Interviewer: The target is an archaeal tRNA-specific adenosine deaminase, with this sequence: MRQITDKWEIEEAQRYLDLAADEALNSNCKKSPRGVIIINNDEIIGRGHNRAMNSLADKYCNPCIRENIKDNTQMDLCPAVHAEMMAILEAEKEKLPGSTMYHIKVKSNELVPSGKPSCSPCSKLISLSGIKELILWHDKGYFAYKSNELIGLSIDYFLKED

The starting minibinder is: QPELDPSVDDRAFVVFTAAEAKLDSGEKLTPEEVAEVERASEAMEPYFKLLQAELGEDDEDLNTSWDFFRPRRDRLRKRIAAAQ

Co-folded model of the target and the binder:
Amino acid sequence: MRQITDKWEIEEAQRYLDLAADEALNSNCKKSPRGVIIINNDEIIGRGHNRAMNSLADKYCNPCIRENIKDNTQMDLCPAVHAEMMAILEAEKEKLPGSTMYHIKVKSNELVPSGKPSCSPCSKLISLSGIKELILWHDKGYFAYKSNELIGLSIDYFLKED
Amino acid sequence: QPELDPSVDDRAFVVFTAAEAKLDSGEKLTPEEVAEVERASEAMEPYFKLLQAELGEDDEDLNTSWDFFRPRRDRLRKRIAAAQ
Repeated sequence: MRQITDKWEIEEAQRYLDLAADEALNSNCKKSPRGVIIINNDEIIGRGHNRAMNSLADKYCNPCIRENIKDNTQMDLCPAVHAEMMAILEAEKEKLPGSTMYHIKVKSNELVPSGKPSCSPCSKLISLSGIKELILWHDKGYFAYKSNELIGLSIDYFLKED
Repeated sequence: QPELDPSVDDRAFVVFTAAEAKLDSGEKLTPEEVAEVERASEAMEPYFKLLQAELGEDDEDLNTSWDFFRPRRDRLRKRIAAAQ
């Protein structure tokens, strides 16, 4: 993990995170809209947002059955496909090796800082896809995570949550 | 010998940001604004070469900065050409 400090790299991260935020507007999740953009050679090769099929959203998301559940527990109680998974499935597969993923949270049309790197299933898929880095916005700034460290960081985060 | 002038990098960042904001709003750049973008773009290559001489060709921070600058410059040049 490294913090992004170069002003040209920060501007690029901001630009792609803003595009990922636009993608998040398509989410049917009211609790935690998420957006993802995957970039290779200055080209968008994949995009995604968290979404449940409409019938599943009607049953489990309006209202959200996880509304009163601590955010980092019982993840199986959410019917939505994650933004990372959608973006990888939609991507130009041959362009995934060496690419960069940008992920952002949105709430009420405002960007929200991430508190954790990624969920464990998404971390495994990102690692296997050949994506080089994941870019996140935290309270302290923009961070680049190597795809090969995400699984361990996701496990360590859950171990600290108790 | 030319000295390393960090204001070259800062000017390019400001000039590019202003030009992109104007294009994002749907406005065209004036010929003077186009010339300013090109002057800033051209100044960055000698600046980068001086930085390489100081830090070495394998410096990761230098290569990162240059690798993010070049695609942004190329995109801006294409946007300016398309807006003519």

All structures and binding effects here are computed, not measured.

For the first round, is the binder swap F68->E a predicted improvement or a regression?

Designer: A regression. F68, on the binder's third helix, rests against the target's W8, E9 and E12, and with glutamate there the model finds no reliable bound arrangement. The swap probably removes a useful ring while putting negative charge beside acidic residues. The starting design remains the reference.

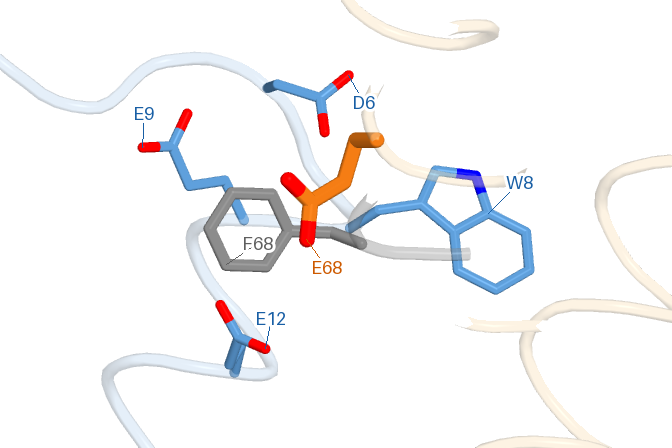
F68->E beside target D6, W8, E9 and E12, with the old side chain gray, the new one orange and target residues blue. Only one of the repeated predictions is pictured each time, with dashes for its possible hydrogen bonds; only those that persist from model to model count as bonds in the text.

Interviewer: Would D10->Y with F13->M leave the binder binding any differently?

Designer: Yes, more weakly, the model predicts. Both sit on the first helix, where D10 forms a salt bridge with target K7 and F13 lies against target K7, W8 and E11. The variant cannot be placed with confidence. Tyrosine gives up the charge pairing, but this round alone cannot separate the swaps. Neither is kept.

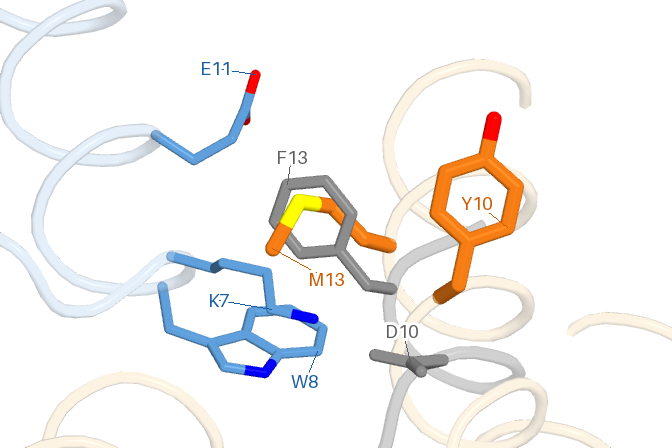
D10->Y and F13->M near target K7, W8 and E11.

Interviewer: Should I expect F13->M alone to leave binding intact, or change it?

Designer: Expect a change for the better. Methionine touches the same target residues, K7, W8 and E11, and its flexible chain may fit them more comfortably. An unfavorable approach between binder E20 and target E11 also disappears, though binder R72 comes near the similarly charged target R15. This becomes the reference, and it points to D10->Y as the problem in the previous pair.

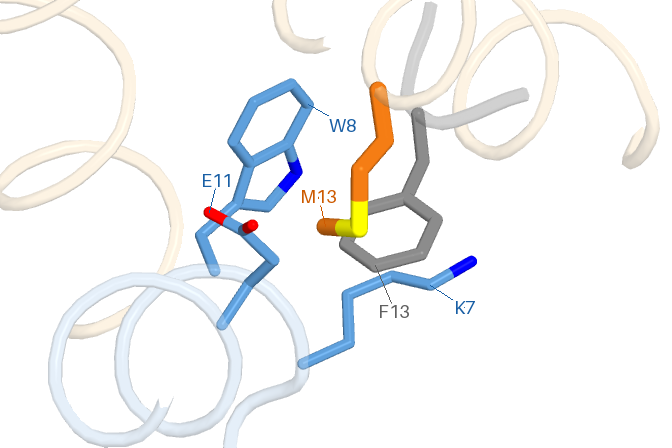
F13->M with target K7, W8 and E11.

Interviewer: Would R75->D help or hurt the interaction?

Designer: Hurt, and badly, in the prediction. R75, on the third helix, makes a salt bridge with D42 in a target loop. With aspartate, no dependable complex emerges. Reversing the charge plausibly turns attraction into repulsion in this acidic patch, so R75 stays.

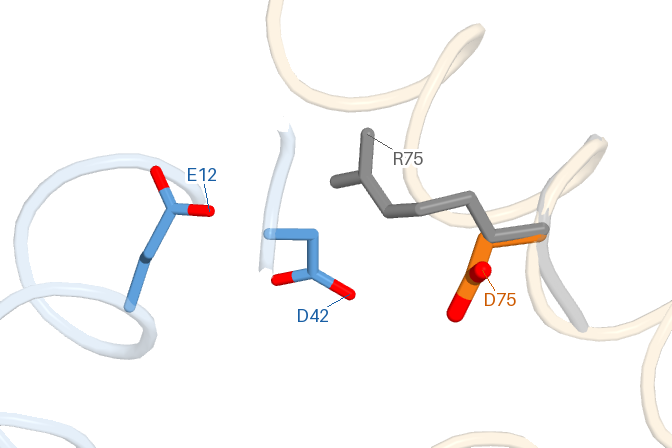
R75->D, laid onto the earlier design's pose, with target E12 and D42.

Interviewer: Tell me whether S65->G with R72->Q hurts or helps.

Designer: The pair is predicted to hurt a great deal. On the third helix, S65 hydrogen-bonds to target D6, while R72 lies against target W8 and pairs with target E11. The variant has no trustworthy placement. Glycine lacks the hydroxyl and can loosen a helix, and glutamine lacks the charge, so either could be responsible. Both are dropped.

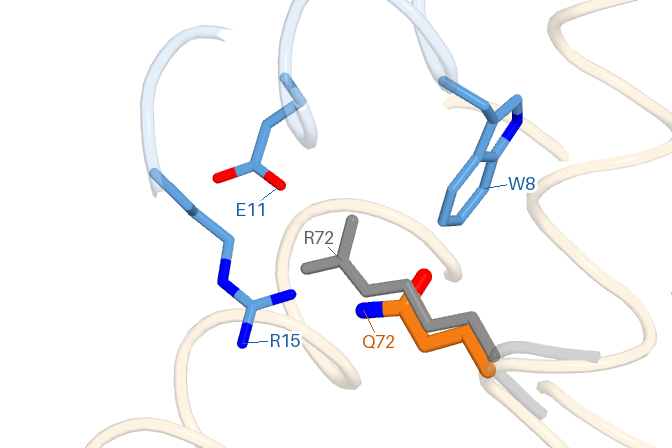
R72->Q, laid onto the earlier design's pose, with target W8, E11 and R15.

Interviewer: Is F68->L an improvement or a regression against the reference?

Designer: A large predicted regression. The ring's contacts with target W8, E9 and E12 give way to an uncertain binding position. Leucine is hydrophobic too, so greasiness alone seems insufficient here, and the broad, flat shape of phenylalanine may matter. The reference is unchanged.

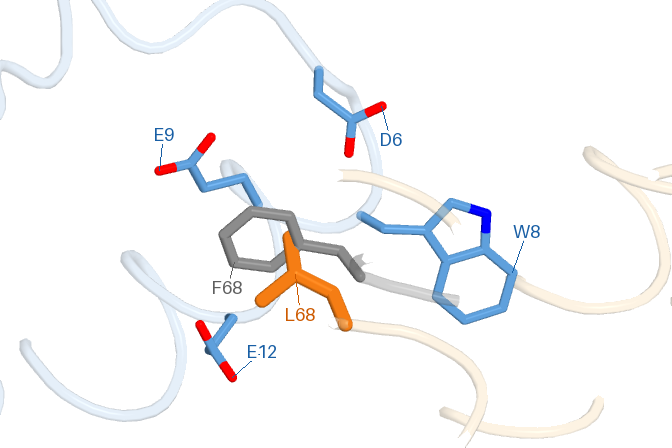
F68->L among target D6, W8, E9 and E12.

Interviewer: Would F68->G make it bind any differently?

Designer: Yes, the computed binding is weaker. Glycine leaves no side chain to cover target W8, E9 and E12, and again the model cannot settle on a complex. The penalty is smaller than with leucine, which the contacts do not explain. F68 stays.

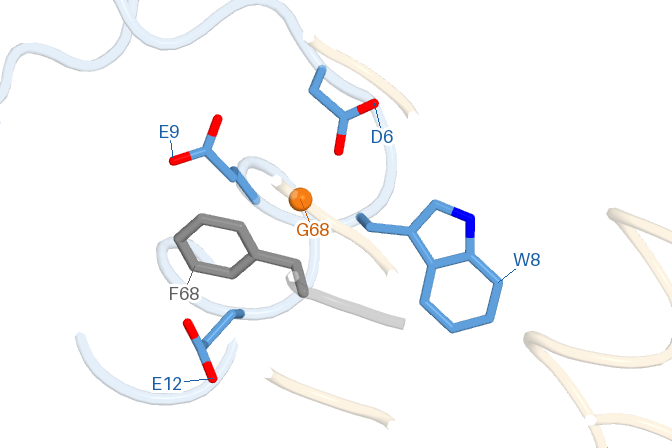
F68->G in front of target D6, W8, E9 and E12.

Interviewer: Should I expect M13->H with T64->R to preserve binding, or change it?

Designer: Expect a large change for the better. H13 keeps methionine's contacts with target K7, W8 and E11 and adds hydrogen bonds to W8 and E11. On the third helix, T64 touches target D6, whereas R64 reaches target R2 and E9 and forms a salt bridge with E9.

There are costs: R64 shares R2's positive charge, and binder D9 and D10 lose their salt bridges to target K7. The new polar contacts plausibly outweigh these, though I cannot divide the credit between the swaps. Both enter the reference.

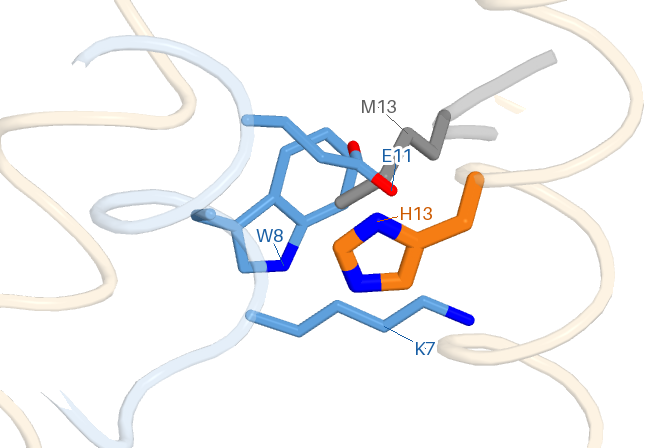
M13->H with target K7, W8 and E11.

Interviewer: Would R64->F with F69->H help or hurt?

Designer: The model says they hurt severely, and it offers no convincing complex. Phenylalanine at 64 cannot pair with target E9 as arginine does. F69, also on the third helix, leans on target W8, and histidine is smaller and more polar. Either loss could matter, and neither swap is kept.

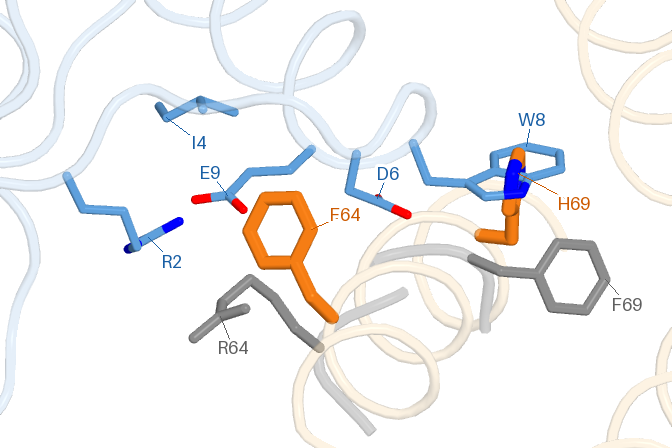
R64->F and F69->H, laid onto the earlier design's pose, with target R2, I4, D6, W8 and E9.

Interviewer: Does P71->R hurt or help binding?

Designer: It helps, by the prediction, though the contacts do not show why. P71, in the third helix, sits against target D42. Arginine only grazes that residue, and binder R64 loses its salt bridge to target E9. Replacing proline may steady the helix, or extra positive charge may suit the acidic surface nearby. R71 joins the reference.

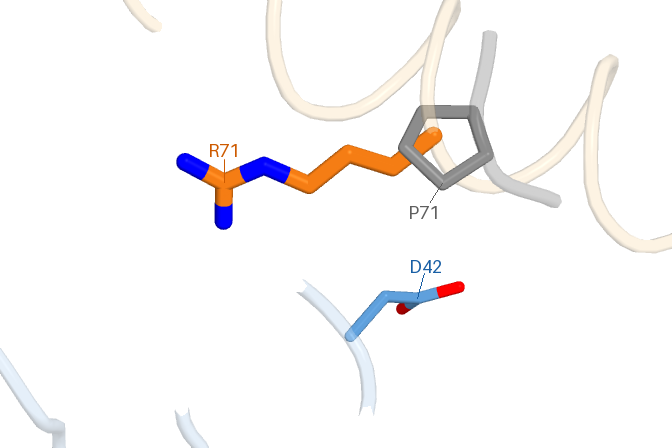
P71->R next to target D42.

Interviewer: Is R71->I with R75->M an improvement or a regression?

Designer: A steep regression in modelled binding. I71 makes fuller contact with target D42 than R71 does. However, R75's salt bridges to target E12 and D42 vanish, along with its contact with target R15, and M75 merely brushes D42. Hydrophobic contact seems a poor substitute for charge pairing here, although the swaps are not tested separately. Both arginines stay.

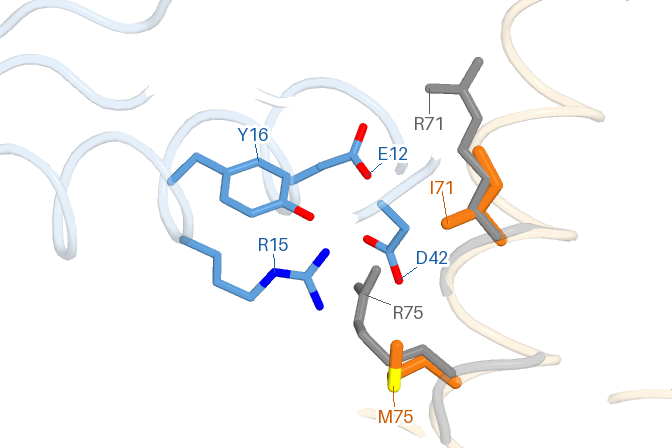
R71->I and R75->M with target E12, R15, Y16 and D42.

Interviewer: Would D9->E with A12->V leave the binder binding any differently?

Designer: Yes, more weakly, according to the model. Both first-helix positions face target W8. Binder E9 keeps aspartate's hydrogen bond to it and also presses against it, while V12 touches it as alanine does. But binder H13 loses its own hydrogen bond to W8. The added bulk may nudge the tryptophan out of alignment. The pair is dropped.

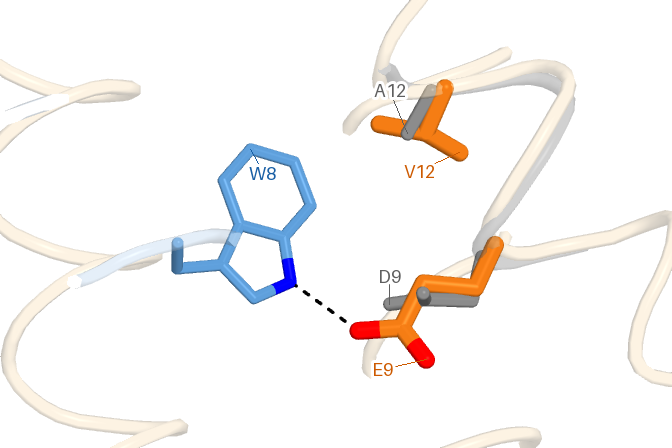
D9->E and A12->V around target W8.

Interviewer: Should I expect F16->Y to leave binding intact, or change it?

Designer: Expect it to stay about intact. F16, on the first helix, lies against target W8, and tyrosine does the same. The ring is preserved and the hydroxyl finds no new partner on the target, which fits an even result. The reference keeps F16.

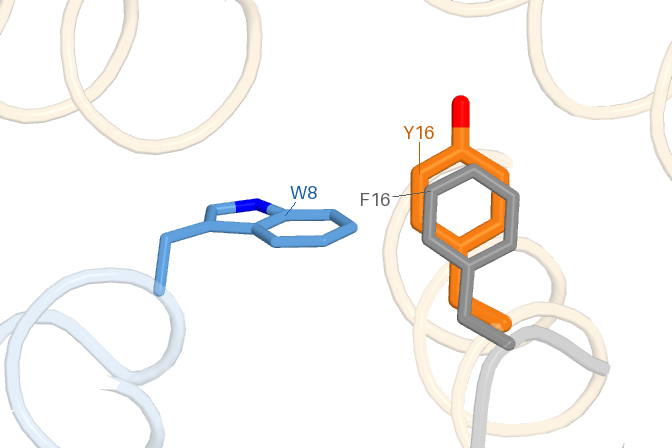
F16->Y against target W8.

Interviewer: Would F16->Q help or hurt?

Designer: It is predicted to hurt. Glutamine still touches target W8, but binder H13 loses its hydrogen bond to that residue. Binder D9 and D10 regain salt bridges with target K7, apparently without making up the difference. Alongside the tyrosine result, this suggests that a ring at 16 supports W8 better. F16 stays.

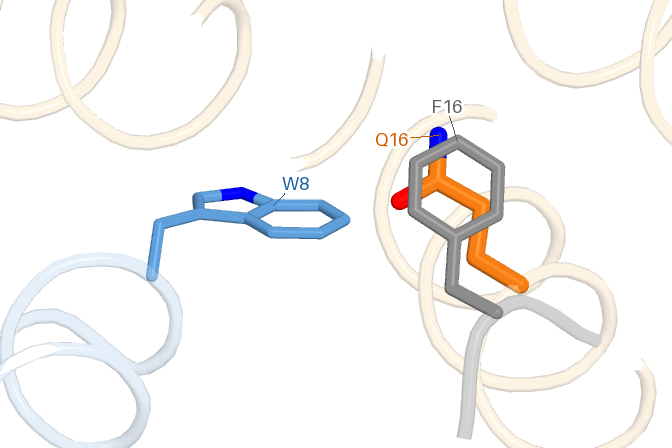
F16->Q against target W8.

Interviewer: Tell me whether F68->Y with R75->A hurts or helps.

Designer: It hurts the computed binding. Y68 keeps the ring's contacts with target W8, E9 and E12 and adds a hydrogen bond to E9, while binder R64 loses touch with E9. A75 has no lasting contact with the target, and binder R71 takes over the salt bridges to target E12 and D42. That may cushion the loss of R75, but tyrosine's own effect remains unknown. Neither swap is kept.

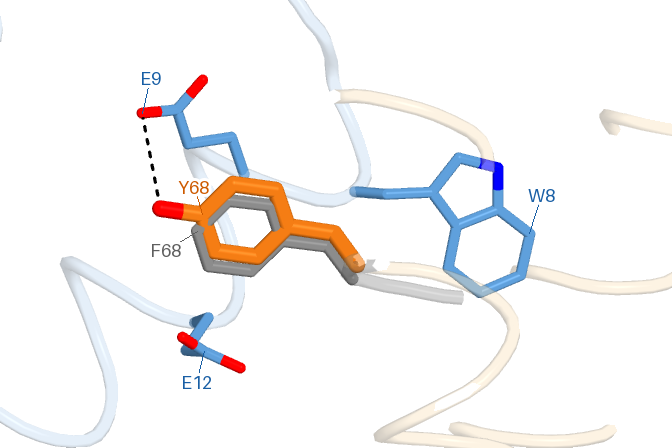
F68->Y with target W8, E9 and E12.

Interviewer: Is F48->M with R64->M an improvement or a regression?

Designer: A predicted regression. F48, on the second helix, just skims target W8, and methionine makes no consistent contact. M64 still touches target R2 and removes the like-charge pairing with it, but loses arginine's contact with target E9. Either loss could contribute, so the blame stays unassigned. The reference stands.

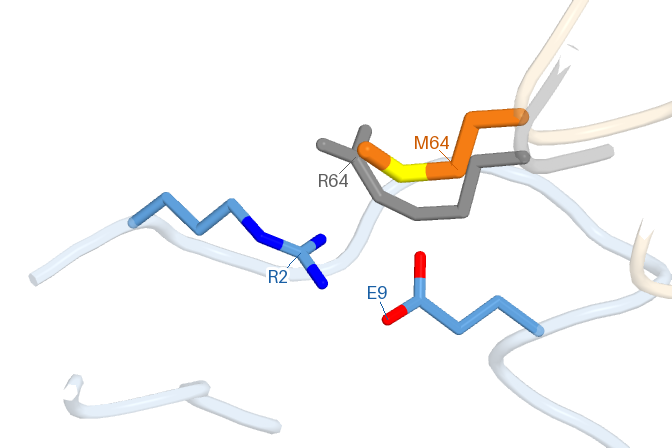
R64->M with target R2 and E9.

Interviewer: Would F68->L, made on the current reference, change how it binds?

Designer: Yes, it is expected to bind more weakly, though the drop is smaller than on the earlier design. This time leucine is modelled against target W8, E9 and E12, just like phenylalanine, and binder R71 settles against target D42. Touching the same residues evidently need not mean fitting them equally well, and the ring probably covers them better. F68 stays.

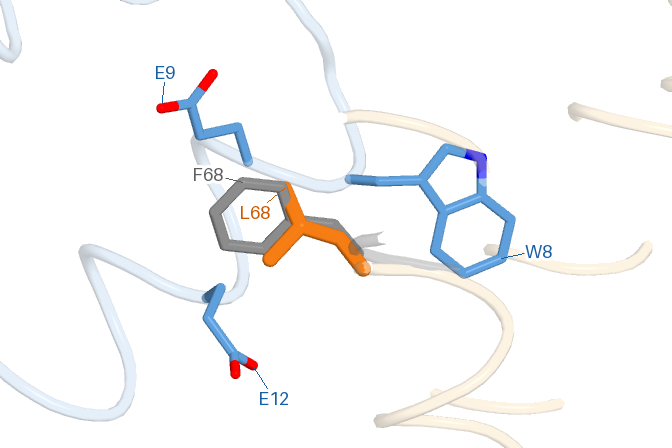
F68->L with target W8, E9 and E12.

Interviewer: Which design comes out best overall?

Designer: The one carrying F13->H, reached by way of methionine, together with T64->R and P71->R. Its predicted binding is far better than the starting design's, and its interface is modelled with confidence.

Its sequence is: QPELDPSVDDRAHVVFTAAEAKLDSGEKLTPEEVAEVERASEAMEPYFKLLQAELGEDDEDLNRSWDFFRRRRDRLRKRIAAAQ

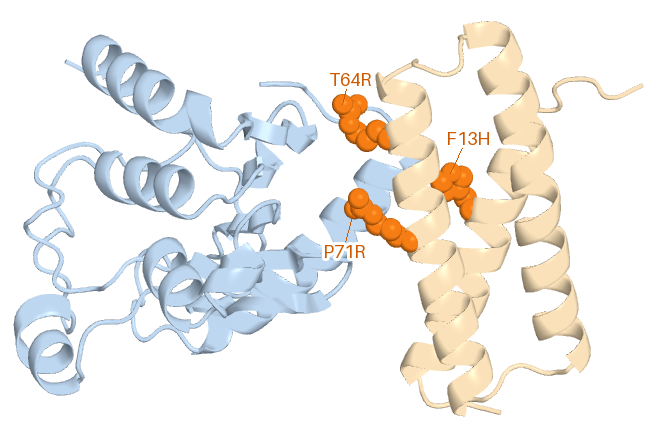
The whole final complex, with the target pale blue, the binder pale orange and the side chains that differ from the start as orange spheres.

Interviewer: What does this target want from a binder?

Designer: The predictions favor a close-fitting enclosure for target W8, built from binder A12, F16, M44, F68, F69 and R72, with hydrogen bonds from D9 and H13. Phenylalanine is preferred at 68, and either phenylalanine or tyrosine serves at 16. At 13, methionine beats phenylalanine, and histidine, which also bonds to target E11, appears in the best design with R64.

Around that core, they favor positive side chains facing the target's acids: R75 toward E12 and D42, R72 toward E11, and R64 toward E9. Arginine is also preferred over proline at 71, and S65 supplies a hydrogen bond to target D6. Support for R64, S65, F69 and R72 comes only from paired swaps, so it is less certain.

They disfavor acidic residues at 68 or 75, losing the ring at 16 or 68, and enlarging 9 and 12 together. Every variant lacking R75 is predicted to bind more weakly, even when a neighboring arginine takes over its salt bridges.